Side-chain changes in a minibinder against a DUF4255 domain-containing protein

The surface covered by the binder was a largely hydrophobic stretch of beta strand, bordered by helices and by a loop carrying a phenylalanine. It belonged to a DUF4255 domain-containing protein from Pseudomonadota, and the binder was a helical miniprotein of 64 residues. All structures and effects on binding described here were computed, and none has been tested by experiment.

Target sequence: MIDTALAFTRQVLEQYLVLHAQQEAGIAVLNGVVDFSGNMPPKNQNKIVITLVNLEYETNKQYYGGMQADGTQLSRINPSVFFNLDILISACFDSYSEALKLLTASISFFQNNVHFTRENSPTLPAGISALKFEIENSPSLKTHNLWTAMGAKYLPSIIYKIRHVAVQGEQIKSTAPMVANTTGHVQP

Starting binder sequence: SAEFVRRVRELLGRVLRSGSFNPIAVAILLRLLESDSEDIKGNVASVAMIWGAQDEEARRRSAQ

In silico complex, binder last:
């Protein structure tokens, strides 16, 4: 679910930038800011870069397993583990004015789309019922420590927290073996 | 690449052995590293590098 949450974030931000900031497809990428050598990856050039920079375990949400009914069956599901993701949105552009323009457009997108639900976002990945984005209050020392830890030159950027991303345990959909006829069609 | 993935896995192993990071979070990052997506692998590497640097800094402070 973490991977699909990140992929969805890139997709919806890119769609906004294409439509509302007159950009081409490919403007938003998921990547690190630097490689192991401290160099900017070439695919980041002139892009909005989305980078996972922290993963926080949410102890208060370890509880959402139990019994579930679907149509004709009652089944046991394993508890979900919930995480908060810190994502860094960086504007990696040759032109400083372009960097500020596109970073500002990205901020506008997230401030207008703080809560994705199944109702308002039918394209949410399976297994994600909602995504909630909160701007991270980043004091100067925390920001400095982050960029120092990456070993990267500062870029115009902002941090968002994605709240309560579920990582499910294996889901058991059946209380009995699903044995099909001799044709081998078995649906859980 | 295989060398990239091996270096990230090695770094996450050191982070896990440090005891300063949640082992479930490290295990999730190790699983995500098996993704076919270079984008996801790049993001896992970013967390591994940041946590690795934070662990090194904490060890330097403790040595003083």

The binder's third helix lay along target residues Leu52 to Leu55 and reached the target helix bearing Leu146, Ala149 and Met150. Its second helix covered target Leu55, Phe83 and Ile2, while its first helix met target Phe36 in the loop. Each mutant was made from and compared with the reference, meaning the best design up to that point, initially the starting binder. All changes were in the binder.

1. Leu29Pro + Asn43Asp altered a second-helix leucine that rested on target Leu55 and a third-helix asparagine that hydrogen bonded to the backbone of target Leu52. Relative to the reference, the pair was predicted to strongly disfavor complex formation. The mutant could not be placed reliably on the target, so there were no new contacts to read. Either change could have been responsible: proline interrupts a helix's backbone hydrogen bonds, and aspartate replaces an amide that can donate a hydrogen bond with a charge that is costly to bury.

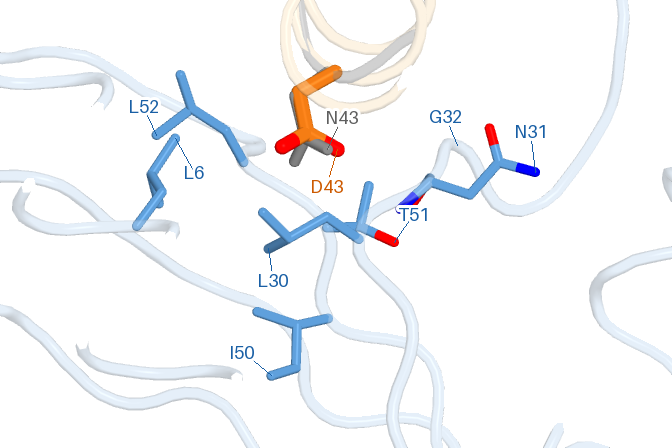
Asn43Asp, laid onto the earlier design's pose near target Leu30, Thr51 and Leu52, with the old side chain gray, the new one orange and target residues blue. These views use one predicted model apiece and draw its polar contacts as dashes; some don't hold up in repeat predictions, and the text doesn't count them.

2. Ile50Met + Trp51His changed neighbors in the third helix. Ile50 sat among target Val53, Leu146 and Met150, while Trp51 lay against target Leu55 and hydrogen bonded to target Asn54. Applied to the reference, these changes heavily disfavored predicted binding, and no dependable model of the complex emerged. Methionine is more flexible than isoleucine and histidine offers much less nonpolar surface than tryptophan, so both may have loosened the fit.

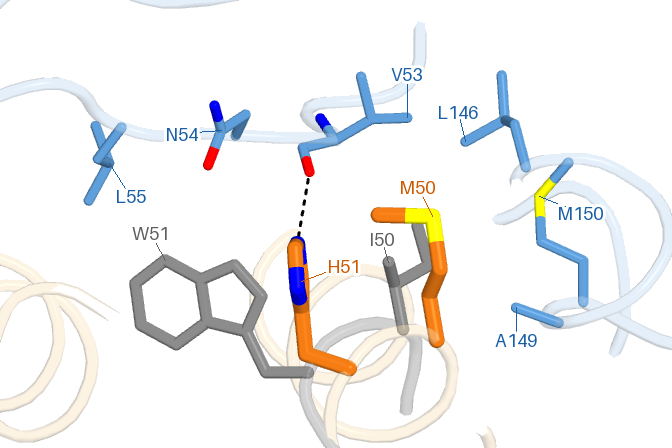
Ile50Met + Trp51His beside target Val53, Asn54, Leu55, Leu146 and Met150.

3. Val47Tyr + Trp51Asn replaced the same tryptophan along with the valine one turn earlier, which touched target Leu52 and Val53. The computed verdict on binding was much worse, and the binder's position was again uncertain. Tyrosine may have been too large to lie against the strand, and asparagine probably could not cover target Leu55 as the indole had, but their effects could not be separated.

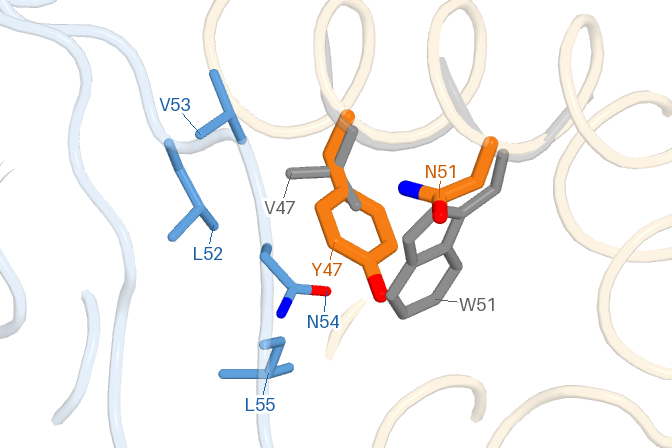
Val47Tyr + Trp51Asn along target Leu52, Val53, Asn54 and Leu55.

4. Val8Ser + Phe21Gln made two hydrophobic positions polar. Val8, in the first helix, leaned on target Phe36, whereas Phe21, in a loop, had no lasting contact with the target. In this binder, the pair boosted predicted binding, and the mutant became the reference. Ser8 only grazed Phe36 and Gln21 found no steady partner, but binder Phe4 now reached target Asp35 and binder Ala45 met Phe36. A smaller residue at position 8 may have let the target loop settle differently, or glutamine may have better suited the binder's own loop.

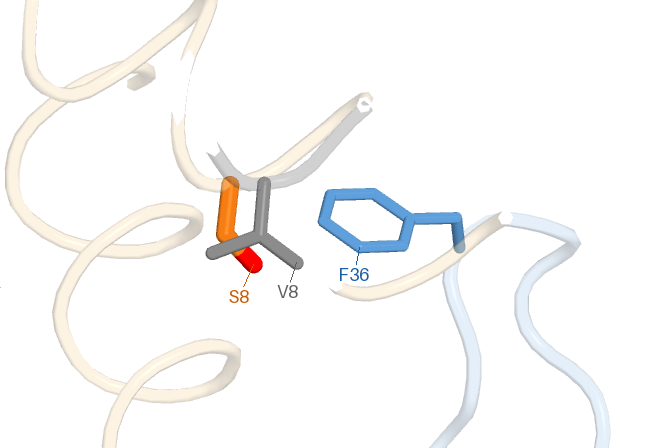
Val8Ser next to target Phe36.

5. Ile24Trp + Val47Tyr put large aromatics in place of a second-helix isoleucine, which had touched target Phe83 in the starting complex, and the valine over target Leu52 and Val53. After these changes, the expected affinity was far lower, with no credible bound arrangement. Both mutants containing Tyr47 had now fared badly, consistent with limited room over the strand, although each carried another change that could have done the damage.

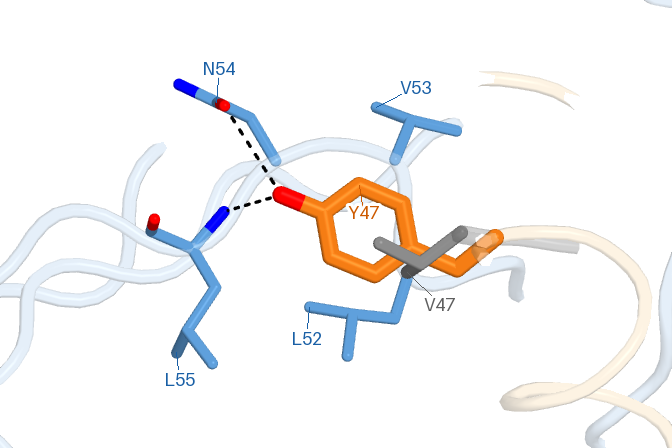
Val47Tyr beside target residues Leu52 to Leu55.

6. Gly42Ala added a methyl group to the third helix, where glycine had only brushed target Asn31 and Gly32. Relative to the reference, this change seemed to favor complex formation in the model, and it was carried forward. Ala42 now rested against Asn31. The methyl probably filled a small gap, and alanine's greater helix propensity may also have steadied the helix that supplied much of the interface.

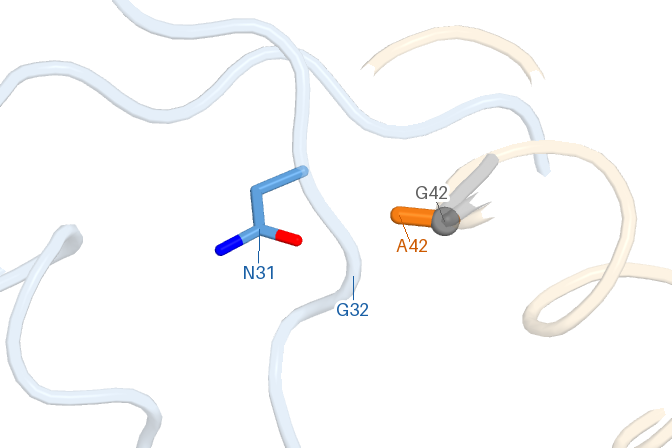
Gly42Ala opposite target Asn31 and Gly32.

7. Ser8Phe + Trp51Phe enlarged the serine at the edge of target Phe36 and replaced the tryptophan that engaged target Asn54 and Leu55. Applied to the reference, the pair was computed to disfavor binding severely. Phe8 did meet Phe36, but binder Leu11 and Ala45 lost that ring, and binder Met49 lost target Asp35. Phe51, lacking the indole NH, made no hydrogen bond and scarcely reached Asn54 or Leu55. Crowding at the loop and a poorer fit on the strand were both plausible causes.

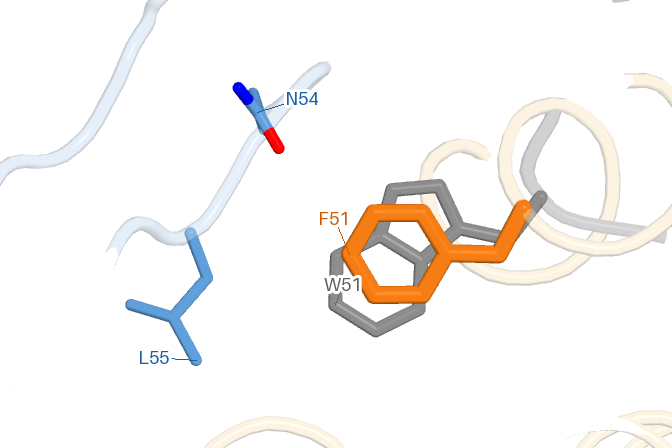
Trp51Phe beside target Asn54 and Leu55.

8. Phe4Met + Ala27Arg changed a first-helix residue lying on target Phe36 and a second-helix residue with no persistent target contact. The predicted verdict was improved binding, and this mutant became the reference. Met4 kept the contact with Phe36, while Arg27 did not steadily engage the target, so the contacts did not explain the gain. Methionine might have adapted better to the ring, or arginine might have helped through the binder's own helix or its charge.

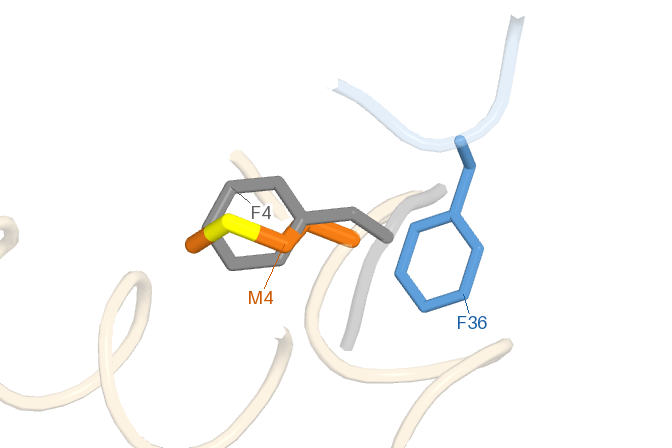
Phe4Met next to target Phe36.

9. Ala25Leu + Ala53Phe enlarged alanines in the second and third helices that touched target Leu55 and Ala149, respectively. In this binder, the pair did not appreciably alter predicted binding, and it was not kept. Leu25 extended to target Glu56 and Phe83, and Phe53 added target Thr148, while binder Asn22 lost target Tyr57. There was apparently room for both side chains, but the wider contact brought no net benefit.

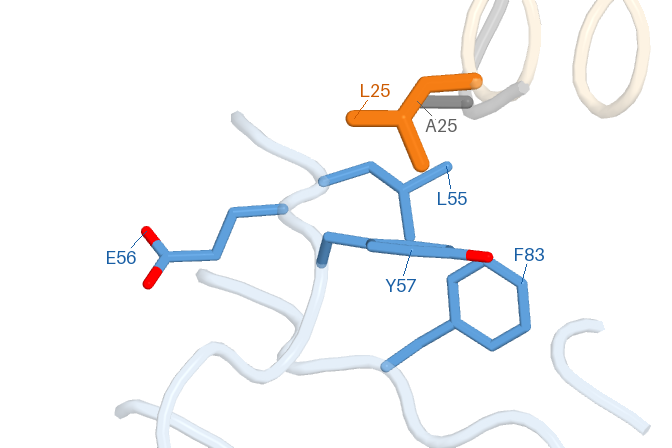
Ala25Leu among target Leu55, Glu56, Tyr57 and Phe83.

10. Arg31His + Ser46Thr replaced a second-helix arginine with no steady target partner and a third-helix serine that skimmed target Gly32, Val33, Thr51 and Leu52. Afterward, the computed affinity was about the same, and the reference stood. His31 also lacked a partner, whereas Thr46 fitted against target Thr51 and Met150, and binder Asn43 gained target Leu30. Threonine's lower helix propensity may have offset what its extra methyl contributed.

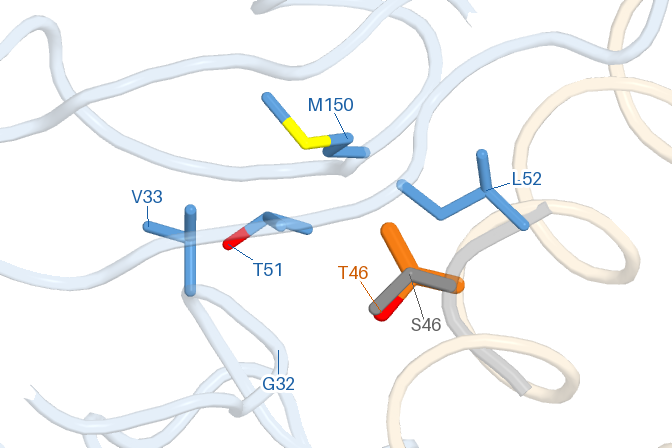
Ser46Thr among target Gly32, Val33, Thr51, Leu52 and Met150.

11. Ala42Ile enlarged the alanine that rested on target Asn31. Relative to the reference, it was predicted to disfavor complex formation, so alanine stayed. Ile42 still touched Asn31 but gained no other partner. Alanine had thus outperformed both glycine and isoleucine, suggesting that this site beside a polar loop residue suited a small, helix-favoring side chain better than a bulky, beta-branched one.

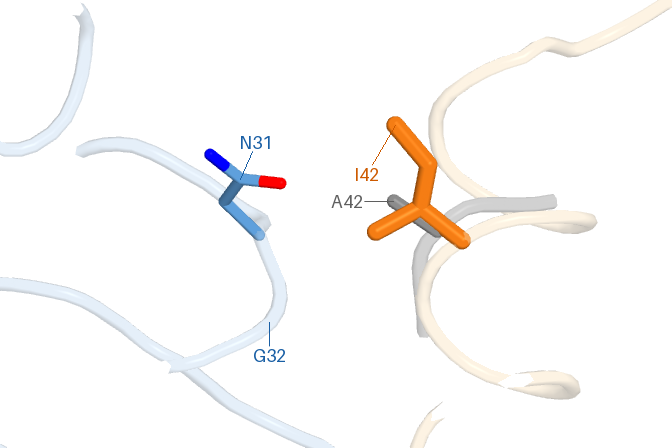
Ala42Ile opposite target Asn31 and Gly32.

12. Ala25Trp + Arg31Ile changed the alanine on target Leu55 and the arginine that lay clear of the target. Applied to the reference, the pair sharply disfavored modeled binding. Trp25 spread across target Leu55, Glu56, Tyr57 and Phe83, and Ile31 made no steady contact, so contacts alone did not account for the loss. The indole may have been too bulky for a site that had accepted leucine, or isoleucine may have been unfavorable on the binder's surface.

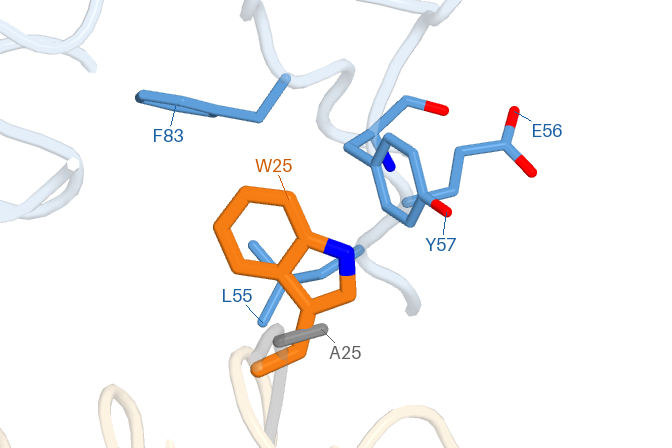
Ala25Trp among target Leu55, Glu56, Tyr57 and Phe83.

13. Asn22Thr altered a binder loop residue that lay against target Tyr57. The computed verdict on binding was steady, and the reference was retained. Thr22 made only glancing contact with the tyrosine, which suggested that close packing from this position contributed little.

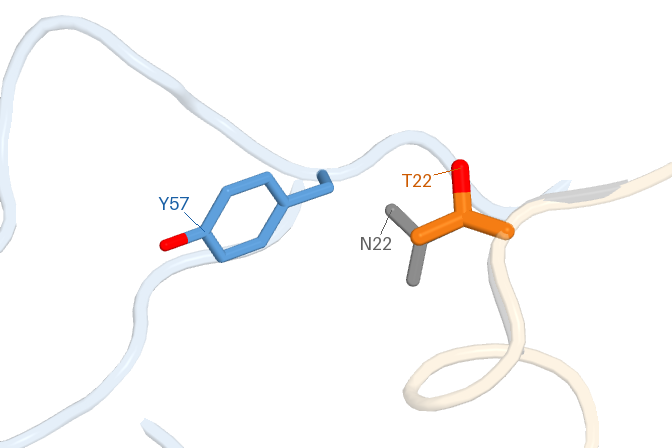
Asn22Thr next to target Tyr57.

14. Asn22Leu put a nonpolar side chain of similar size in place of the same asparagine on target Tyr57. In this binder, it left predicted binding essentially unaltered and was not carried forward. Leu22 preserved the contact with the ring, so the amide appeared dispensable and added hydrophobicity seemed to offer no advantage.

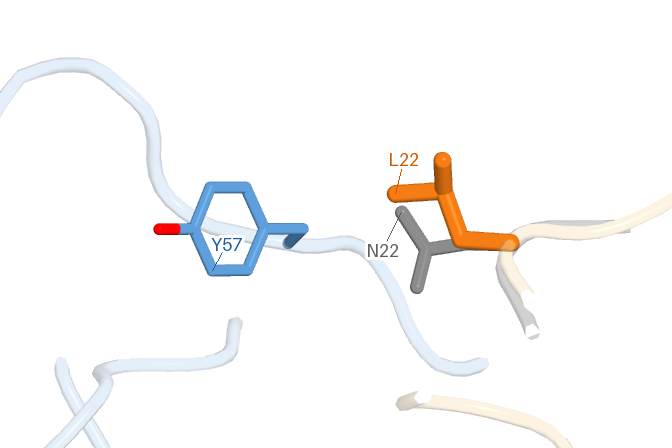
Asn22Leu next to target Tyr57.

15. Ala25Thr + Ser46Thr replaced the alanine on target Leu55 and the serine loosely facing target Thr51 and its neighbors. After these changes, the expected affinity was much the same, and neither was kept. Thr25 added target Glu56 and Tyr57, Thr46 again met target Thr51 and Met150, and binder Asn22 lost Tyr57. As in mutants 9 and 10, these positions seemed to accommodate moderately larger residues without rewarding them.

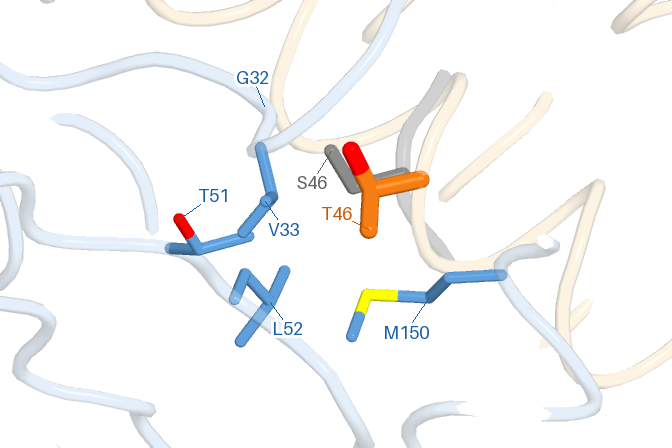
Ser46Thr with target Thr51, Leu52 and Met150, alongside Gly32 and Val33.

16. Ile40Lys + Ile50Val changed two third-helix isoleucines, the first touching target Asp3 and Leu6, the second nestled among target Val53, Leu146, Ala149 and Met150. Relative to the reference, the pair appeared to disfavor complex formation in the model. Lys40 formed a salt bridge with Asp3 but gave up Leu6, Val50 retained only Leu146, and binder Leu32 lost target Ile2. The new charge pair probably could not repay the hydrophobic packing lost across these sites.

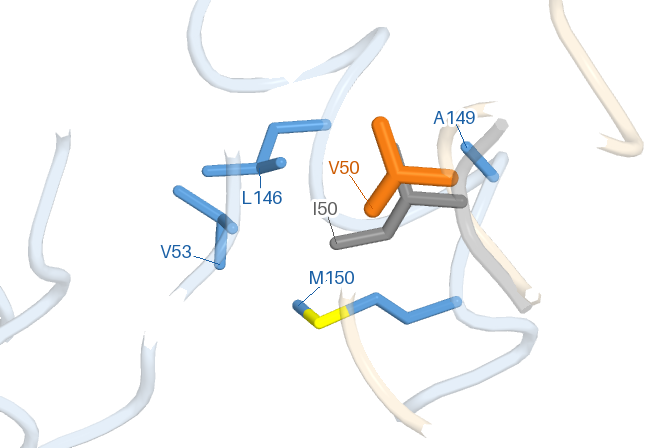
Ile50Val among target Val53, Leu146, Ala149 and Met150.

17. Arg7Leu + Asn22Tyr replaced a first-helix arginine lying against target Phe36 and the loop asparagine on target Tyr57. Applied to the reference, the pair was roughly neutral for predicted binding and was not adopted. Each new side chain kept its predecessor's partner. Position 7 probably served mainly as a surface for the phenyl ring, which leucine could also supply, and position 22 again looked permissive.

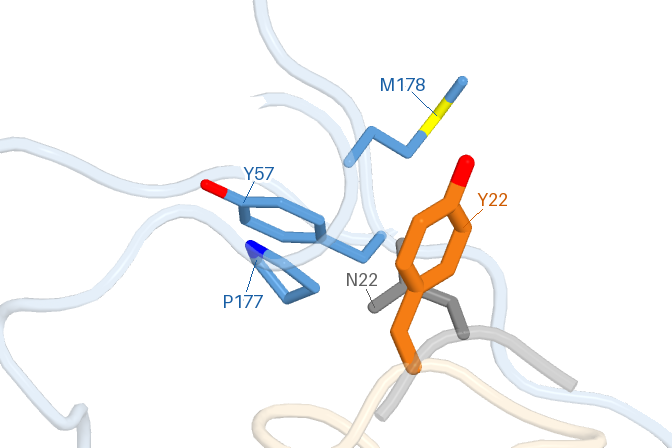
Asn22Tyr near target Tyr57, Pro177 and Met178.

The best design overall was mutant 8, which carried Phe4Met + Val8Ser + Phe21Gln + Ala27Arg + Gly42Ala. It was predicted to bind far better than the starting binder, and its interface was modeled with confidence. Of its changes, only Gly42Ala had been assessed alone.

Final binder sequence: SAEMVRRSRELLGRVLRSGSQNPIAVRILLRLLESDSEDIKANVASVAMIWGAQDEEARRRSAQ

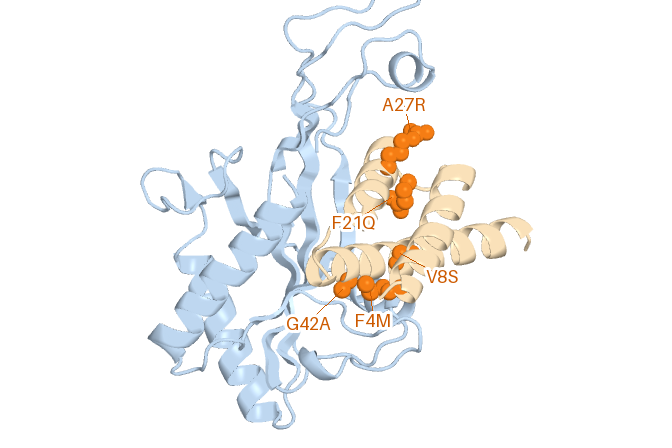
The whole final complex, with the target pale blue, the binder pale orange and the side chains that differ from the start as orange spheres.

For this target, the predictions favored a binder whose third helix fitted closely along the strand. That helix offered an amide at Asn43 for the backbone of target Leu52, a compact Val47 over target Leu52 and Val53, a full-sized hydrophobic Ile50 between the strand and the neighboring target helix, and Trp51 for both target Asn54 and Leu55. Every mutant lacking that tryptophan was predicted to bind far worse, though always with a second change present. Alanine was the preferred residue at position 42, and nearby binder Asp39 formed a salt bridge with target Lys43.

On the flanks, the favored design surrounded target Phe36 with binder Met4, Arg7, Leu11, Ala45 and Met49, keeping position 8 small. Aliphatic residues at binder positions 24, 25, 28, 29 and 32 covered target Tyr57, Leu55, Phe83 and Ile2, while positions 21 and 27, outside the interface, were polar. Position 22 accepted varied side chains, and moderate enlargement at 25 or 46 made little difference in the pairs examined. The predictions argued against isoleucine at 42 and, with the caution due to paired changes, against proline in the second helix, large aromatics at 8, 24, 25 or 47, charge at 40 or 43, and a shorter or more flexible residue at 50.